Side-chain replacements in a minibinder against a bacterial nucleotidyltransferase domain protein

The target was a bacterial polymerase beta nucleotidyltransferase domain-containing protein, or one domain of it: MITNSIKEKLLPLFSRYKSNVLFAYLFGSVAQDNMSPLSDVDLAVFLSRQNEKSYFDIKCSLYADFCRVLKRNDIDVVVLNTTTNIVLLDEIIRGGIVLVDRDIDLREEFEQKILHQAVDFKEQRIVFLGV

The starting design was a 76-residue minibinder: SRRERMRRETLRQIESYTKQWHGYKKEWAKVRAKVMAAGGHDKALLAELKELDDILDELAYIIYFLMFDAEFLKNA

Folding the sequences together gives this model.
Amino acid sequence: MITNSIKEKLLPLFSRYKSNVLFAYLFGSVAQDNMSPLSDVDLAVFLSRQNEKSYFDIKCSLYADFCRVLKRNDIDVVVLNTTTNIVLLDEIIRGGIVLVDRDIDLREEFEQKILHQAVDFKEQRIVFLGV
Amino acid sequence: SRRERMRRETLRQIESYTKQWHGYKKEWAKVRAKVMAAGGHDKALLAELKELDDILDELAYIIYFLMFDAEFLKNA
């Protein structure tokens, strides 16, 4: 119910950003049973490469608009295009809620890449911790 | 047990880094407000904001890495 309310509030905003955002997830405490330690409402966006503004500029603009629409200031925004945090990415694709998807083939390719990388990371990390 | 001791230490580290992240997030928000007050184009303020953003990303990486460790060390 809360996630549906957030999704409904954000739909007009994603329409305004249709040339910038190819797909997006809601994650964090609101979206998942396993609590994020950093913030309750976390938004992950995959941005078009054909933007006239930098990813950082778009991230900052989205942050401001998300805070305004949701009437909160405890929001975090993750740009999927440049994030190398595989543990976080794995949690986003496994437990996140898709808010918008304008290129399902691209999103599925992205998720398959992350799943493969997460398996490799986990295997290497388990061996290291087991030693 | 040794696994339980390691997990407790990992959880303490997560708590410590999370406090740091929230501290930097507050600073990030203050600098962002300054960016907006200056019209959004001040190069020095934008550079400061980006630097804080990079610190937040680094802390998030550490925190999530430790969260994986803490889950792995769970005895279940």

The site took in a target helix bearing Phe56, Lys59, Cys60 and Tyr63, a central region around Ser36, Pro37, Leu38, Asp76 and Asn85, and a helical stretch from Phe121 to Leu129. The binder laid two helices across it. All structures and effects described here were predicted, and none came from measurement. Each step made one or two replacements in the binder, working from the best design so far.

1. K25E reversed the charge of Lys25, which reached from the binder's first helix to form a salt bridge with target Asp76. The predicted effect on binding, judged against the starting design, was a large reduction. The variant could not be placed reliably on the target, probably because an attraction had become a repulsion between two carboxylates.

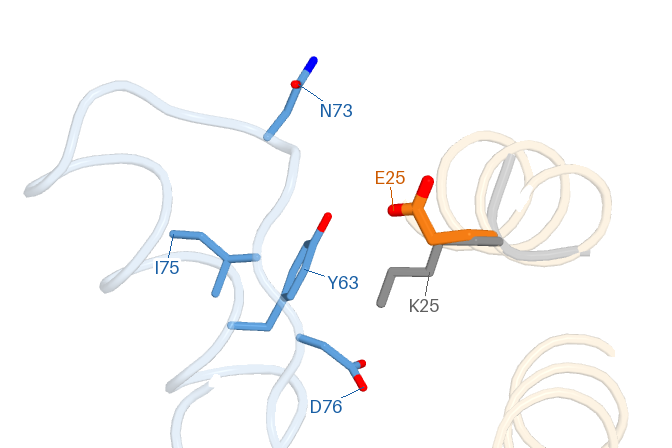
K25E laid onto the earlier pose, with the old side chain gray, the new one orange, and target Tyr63, Asn73, Ile75 and Asp76 blue. Dashes in these pictures mark polar contacts in a single prediction; the text counts only contacts that most of the models share.

2. Consider L49H/F72Y, both on the second helix, where Leu49 had rested against target Phe56 and Phe72 against target Ile126 and Leu129. The pair badly hurt predicted binding, and no dependable arrangement of the complex emerged. Each replacement brought a polar group to a hydrophobic contact, so either or both could have been responsible.

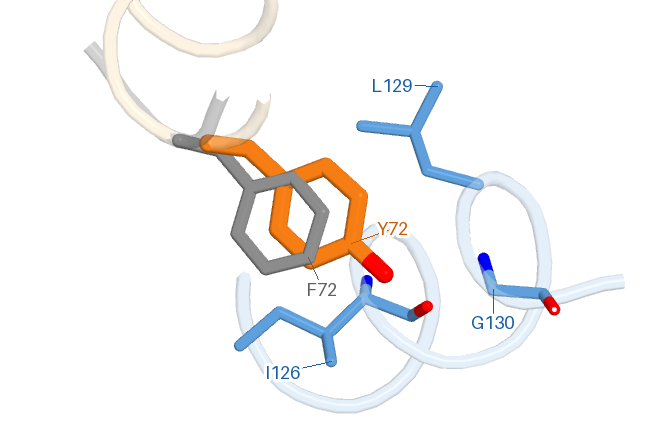
F72Y superimposed on the earlier pose, beside target Ile126, Leu129 and Gly130.

3. K50T shortened Lys50, a second-helix residue lying against target Phe56. When it was introduced, modelled binding weakened greatly, and the binder's position became uncertain. Threonine lacks lysine's long run of methylene groups and is less suited to a helix, either of which may have mattered. The starting design remained the best design so far.

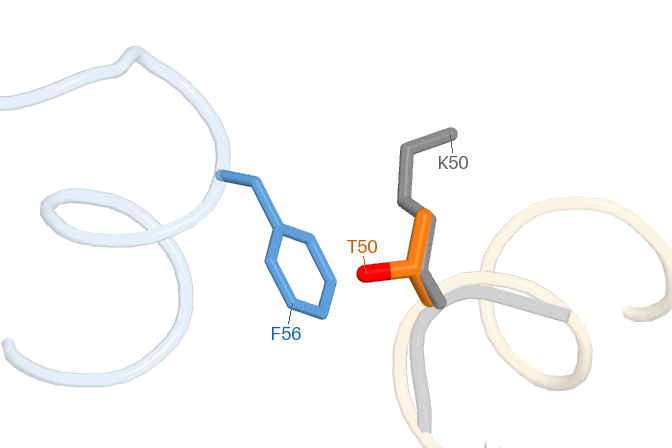
K50T overlaid on the earlier pose, with target Phe56.

4. R3P/R32V removed two arginines from the first helix. Arg3 had no lasting contact with the target, while Arg32 touched target Tyr63 and Ala64 and hydrogen-bonded to the backbone of Cys60. This variant was predicted to bind better and became the best design so far. Val32 kept only the Tyr63 contact, but binder Met36 and Leu49 now both met target Cys60. A compact side chain may have allowed closer packing there, although neither replacement was tested alone.

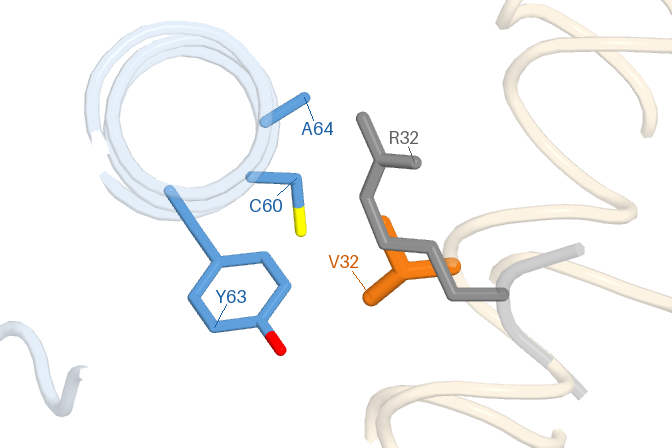
R32V with target Cys60, Tyr63 and Ala64.

5. F65V took an aromatic ring off the second helix, where Phe65 had leaned on target Phe121 and Arg125. It appeared to improve computed binding and was carried forward with R3P/R32V. Val65 retained both partners, binder Phe68 traded target Phe121 for Ile126, and binder Met6 reached target Val131. The smaller residue perhaps let this end of the binder settle more comfortably.

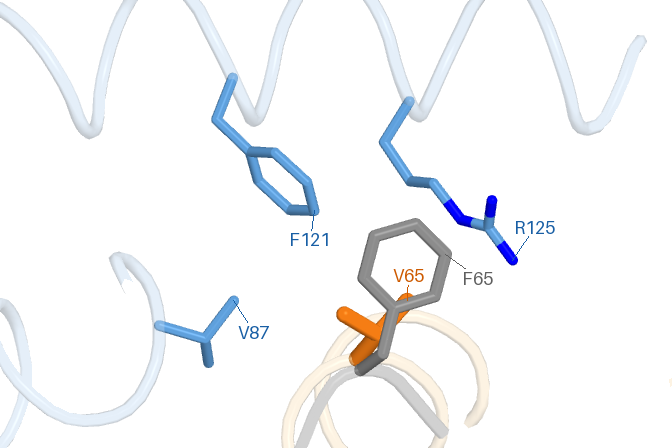
F65V with target Val87, Phe121 and Arg125.

6. D69N neutralized Asp69, a second-helix residue that formed a salt bridge with target Arg125 and touched Leu129. The predicted effect, against the best design so far, was a reduction in binding. Asn69 stayed against Leu129 but lost the bridge, and binder Met6 left target Val131. Since asparagine is nearly the same shape as aspartate, the missing charge was the likely cause.

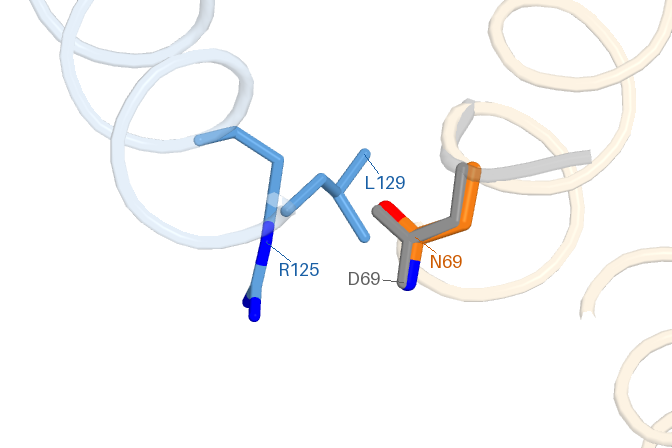
D69N with target Arg125 and Leu129.

7. Take A60W/V65L, which enlarged two second-helix residues. The backbone of Ala60 had hydrogen-bonded to target Asn85, and Val65 had touched target Phe121 and Arg125. The pair hurt predicted binding. Leu65 kept the same partners, while Trp60 spread over target Phe27, Leu38, Asp76, Val78 and Leu88 without the Asn85 bond. Binder His22 moved its hydrogen bond from the backbone of target Leu38 to that of Pro37, and binder Ile63 lost Leu38. Added bulk at either position may have displaced the helices, so more contacts need not mean a better fit.

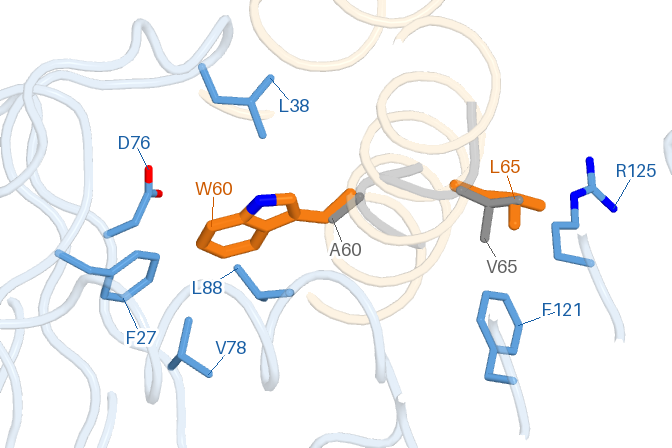
A60W/V65L with target Phe27, Leu38, Asp76, Val78, Leu88, Phe121 and Arg125.

8. D69M put a flexible hydrophobic chain in place of Asp69, the partner of target Arg125 and Leu129. With it in the binder, modelled binding weakened. Met69 touched only Leu129, and binder Val65 and Met6 lost their target contacts. Nonpolar packing apparently could not stand in for the salt bridge.

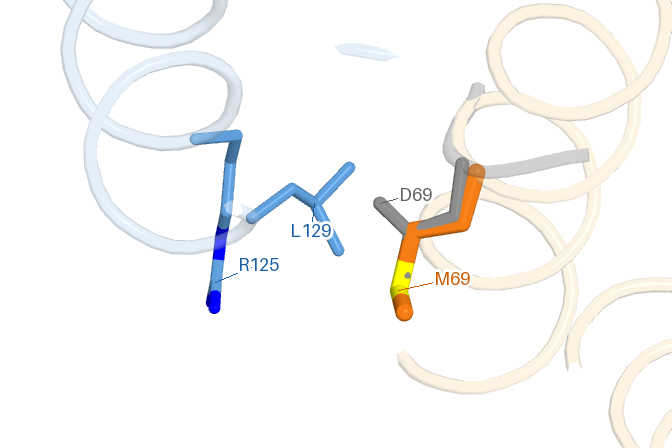
D69M with target Arg125 and Leu129.

9. W28F/M36E altered the first helix, where Trp28 had met target Tyr63 and Met36 target Cys60. The variant was predicted to bind about as well as the best design so far and was not kept. Phe28 still met Tyr63, joined by binder Lys25, and Glu36 formed a salt bridge with target Arg68. The new ion pair may simply have offset the lost packing on Cys60.

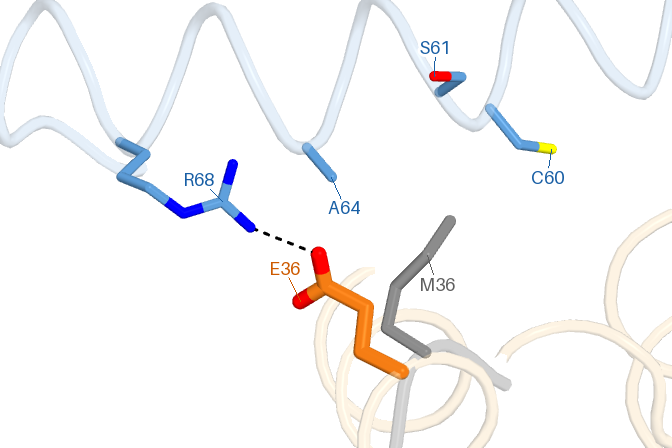
M36E with target Cys60, Ser61, Ala64 and Arg68.

10. L49V/M67L exchanged hydrophobic residues on the second helix. Leu49 had covered target Phe56 and Cys60, and Met67 target Pro37. The pair appeared to leave computed binding about the same and was set aside. Val49 held Phe56, now with binder Leu46, and Leu67 held Pro37, but neither Val49 nor binder Met36 reached Cys60. Extra cover for Phe56 plausibly balanced that loss.

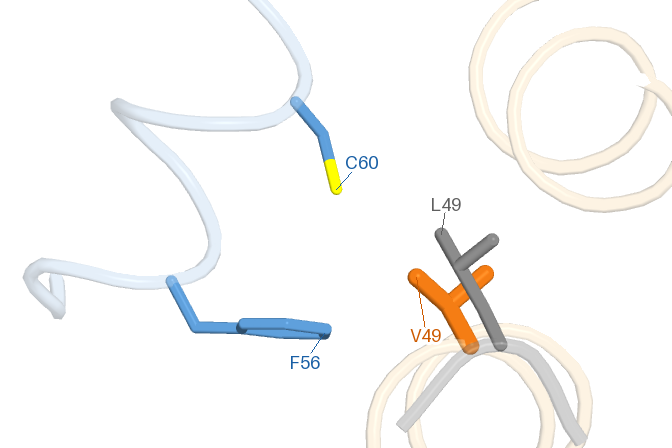
L49V with target Phe56 and Cys60.

11. W21Y/W28F replaced two first-helix tryptophans, which had lain on target Leu38 and Tyr63 respectively. The predicted effect on binding was neutral, and the best design so far stood. Both smaller rings kept those contacts, and Tyr21 added a hydrogen bond to target Asp76, while several other contacts shifted. Smaller aromatics seemed sufficient, and the new bond may have gained little over bonding to water.

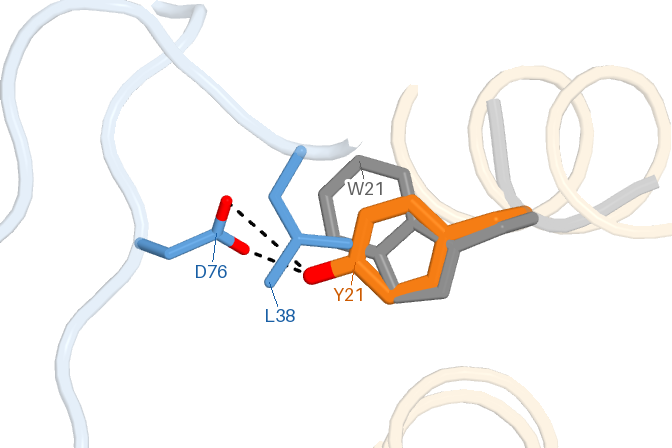
W21Y with target Leu38 and Asp76.

12. L49V/A60S changed Leu49, which touched target Phe56 and Cys60, and Ala60, whose backbone bonded to target Asn85. When both were introduced, modelled binding stayed about level, and neither was retained. Ser60 kept the backbone bond and added another to Asn85. Val49 kept Phe56, while binder Val32 took over Cys60 from positions 49 and 36. Serine was presumably small enough to preserve the fit.

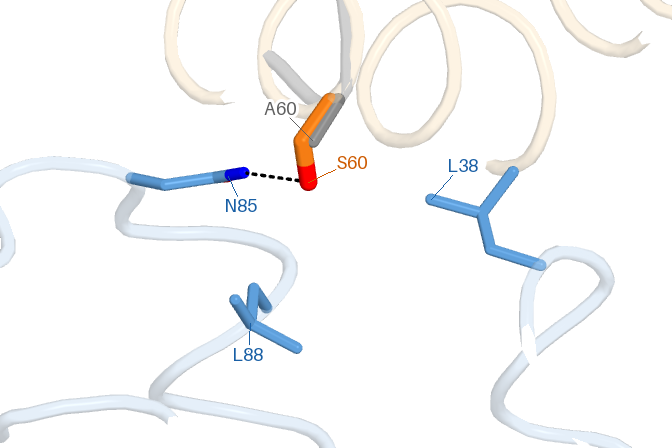
A60S with target Leu38, Asn85 and Leu88.

13. D57S removed a charge from the second helix at Asp57, which had no persistent partner on the target. The variant was expected to bind about the same and was not adopted. Ser57 found no partner either, which probably explained the indifference.

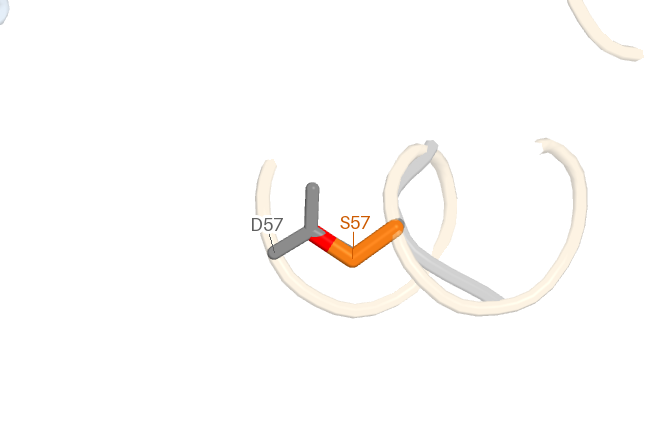
D57S, with no target residue near enough to be drawn.

14. I63V trimmed one carbon from Ile63, a second-helix residue resting on target Leu38. It appeared to have no real effect on predicted binding, so isoleucine stayed. Val63 touched both Pro37 and Leu38 of the target, binder Thr18 also reached Leu38, and binder Arg2 bonded to the backbone of target Gly130. Either branched hydrophobic residue seemed to suit this loop.

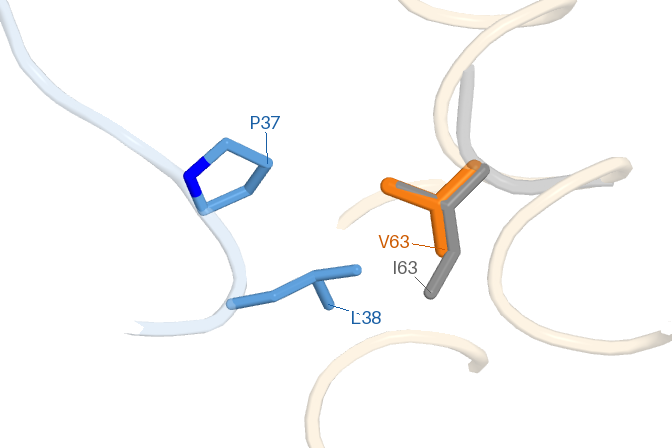
I63V with target Pro37 and Leu38.

15. Y64Q replaced Tyr64 on the second helix, which hydrogen-bonded to target Ser36 and lay against Val87 and Leu88. Judged against the best design so far, the predicted effect was a large reduction in binding. Gln64 still touched Val87 and Leu88, but the Ser36 bond disappeared, as did the bond from binder Ala60 to target Asn85. Tyrosine's rigid ring and hydroxyl probably spanned this region in a way glutamine could not.

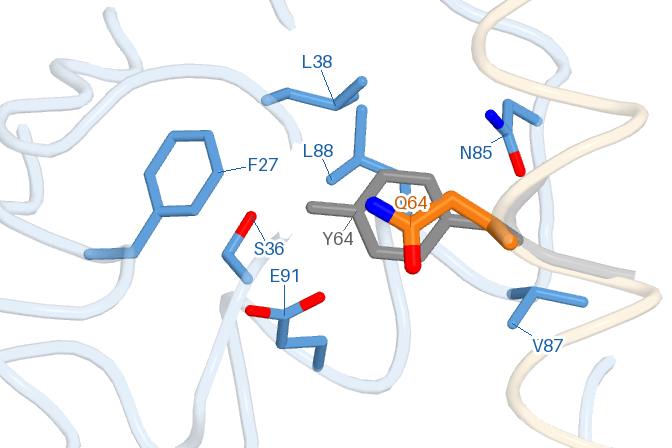
Y64Q with target Phe27, Ser36, Leu38, Asn85, Val87, Leu88 and Glu91.

16. Now consider D69H, which set an imidazole ring where Asp69 had engaged target Arg125 and Leu129. It severely hurt predicted binding. His69 made no stable contact, binder Val65 lost Arg125, and binder Met6 and Leu73 both lost target Val131. A bulkier residue without the negative charge seemed to loosen this whole end of the interface.

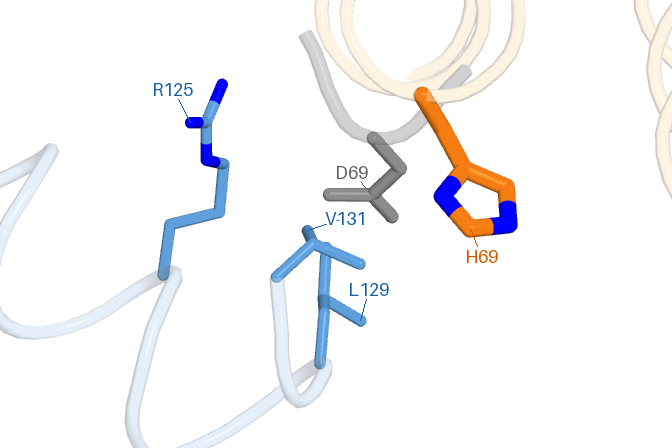
D69H with target Arg125, Leu129 and Val131.

17. D69N/L73E moved a negative charge one turn along the second helix. Asp69 had paired with target Arg125 and touched Leu129, and Leu73 had rested on target Val131. With both replacements, modelled binding weakened sharply. Asn69 hydrogen-bonded to Arg125, but Glu73 found no steady partner, and binder Met6 and Val65 lost theirs. The drop exceeded that for D69N alone, suggesting a further cost from putting a charge beside Val131.

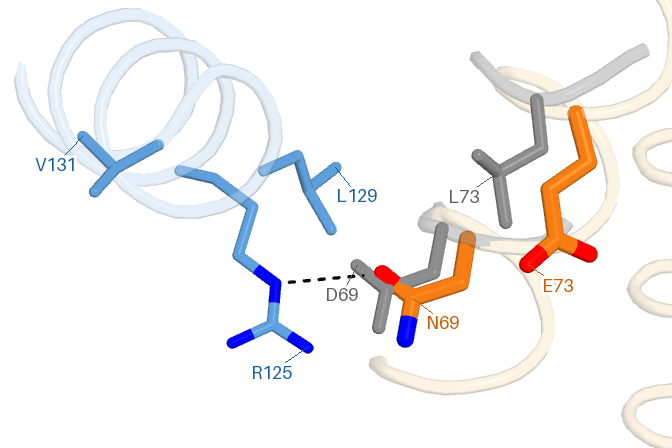
D69N/L73E with target Arg125, Leu129 and Val131.

18. K34E/M36E placed two glutamates on the first helix, where Lys34 had no regular target contact and Met36 touched target Cys60. This variant was predicted to bind about as well as the best design so far and was not kept. Glu34 remained unengaged, and Glu36 again paired with target Arg68. As in step 9, trading packing for a salt bridge seemed roughly even.

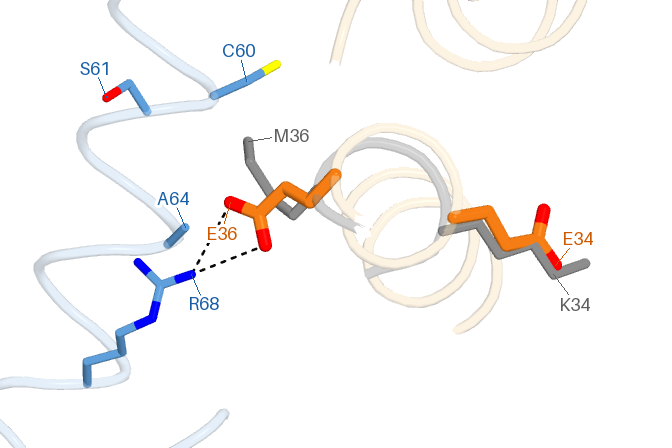
K34E/M36E with target Cys60, Ser61, Ala64 and Arg68.

The best design overall carried R3P/R32V/F65V and was predicted to bind far better than the start: SRPERMRRETLRQIESYTKQWHGYKKEWAKVVAKVMAAGGHDKALLAELKELDDILDELAYIIYVLMFDAEFLKNA

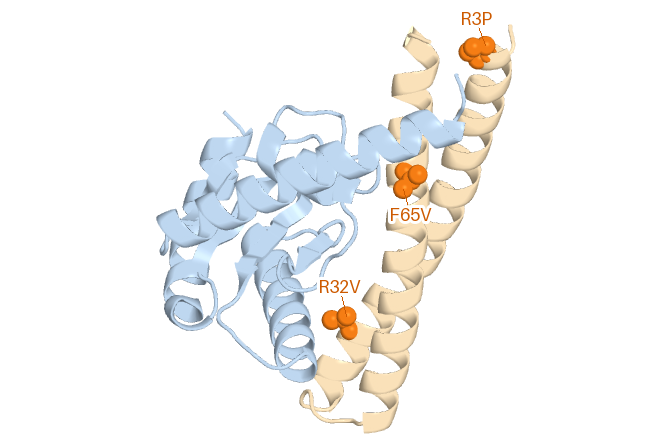
The whole final complex, with the target pale blue, the binder pale orange and side chains that differ from the start as orange spheres.

Against this target, the predictions favored two charge pairs: binder Lys25 with target Asp76, and binder Asp69 with target Arg125. Between them they favored binder Tyr64, reaching target Ser36, Val87 and Leu88, and beside target Phe56 they preferred binder Lys50 to threonine. Binder Asp53 also bridged to target Lys59, and binder His22 and Phe68 sat in the interface, but these were never varied.

Elsewhere on the binder, the favored designs had aromatic rings at 21 and 28, aliphatic residues at 49, 63, 67 and 73, a small residue at 60, and valine at 65. Valine at 32 was favored too, though it was tested only with Pro3. Positions 34, 36 and 57 tolerated changes in charge. The predictions argued against reversing the charge at 25, removing it at 69 or giving up the tyrosine at 64. Less certainly, because the replacements came in pairs, they also argued against added bulk at 60 and 65 and polar groups at 49, 72 and 73.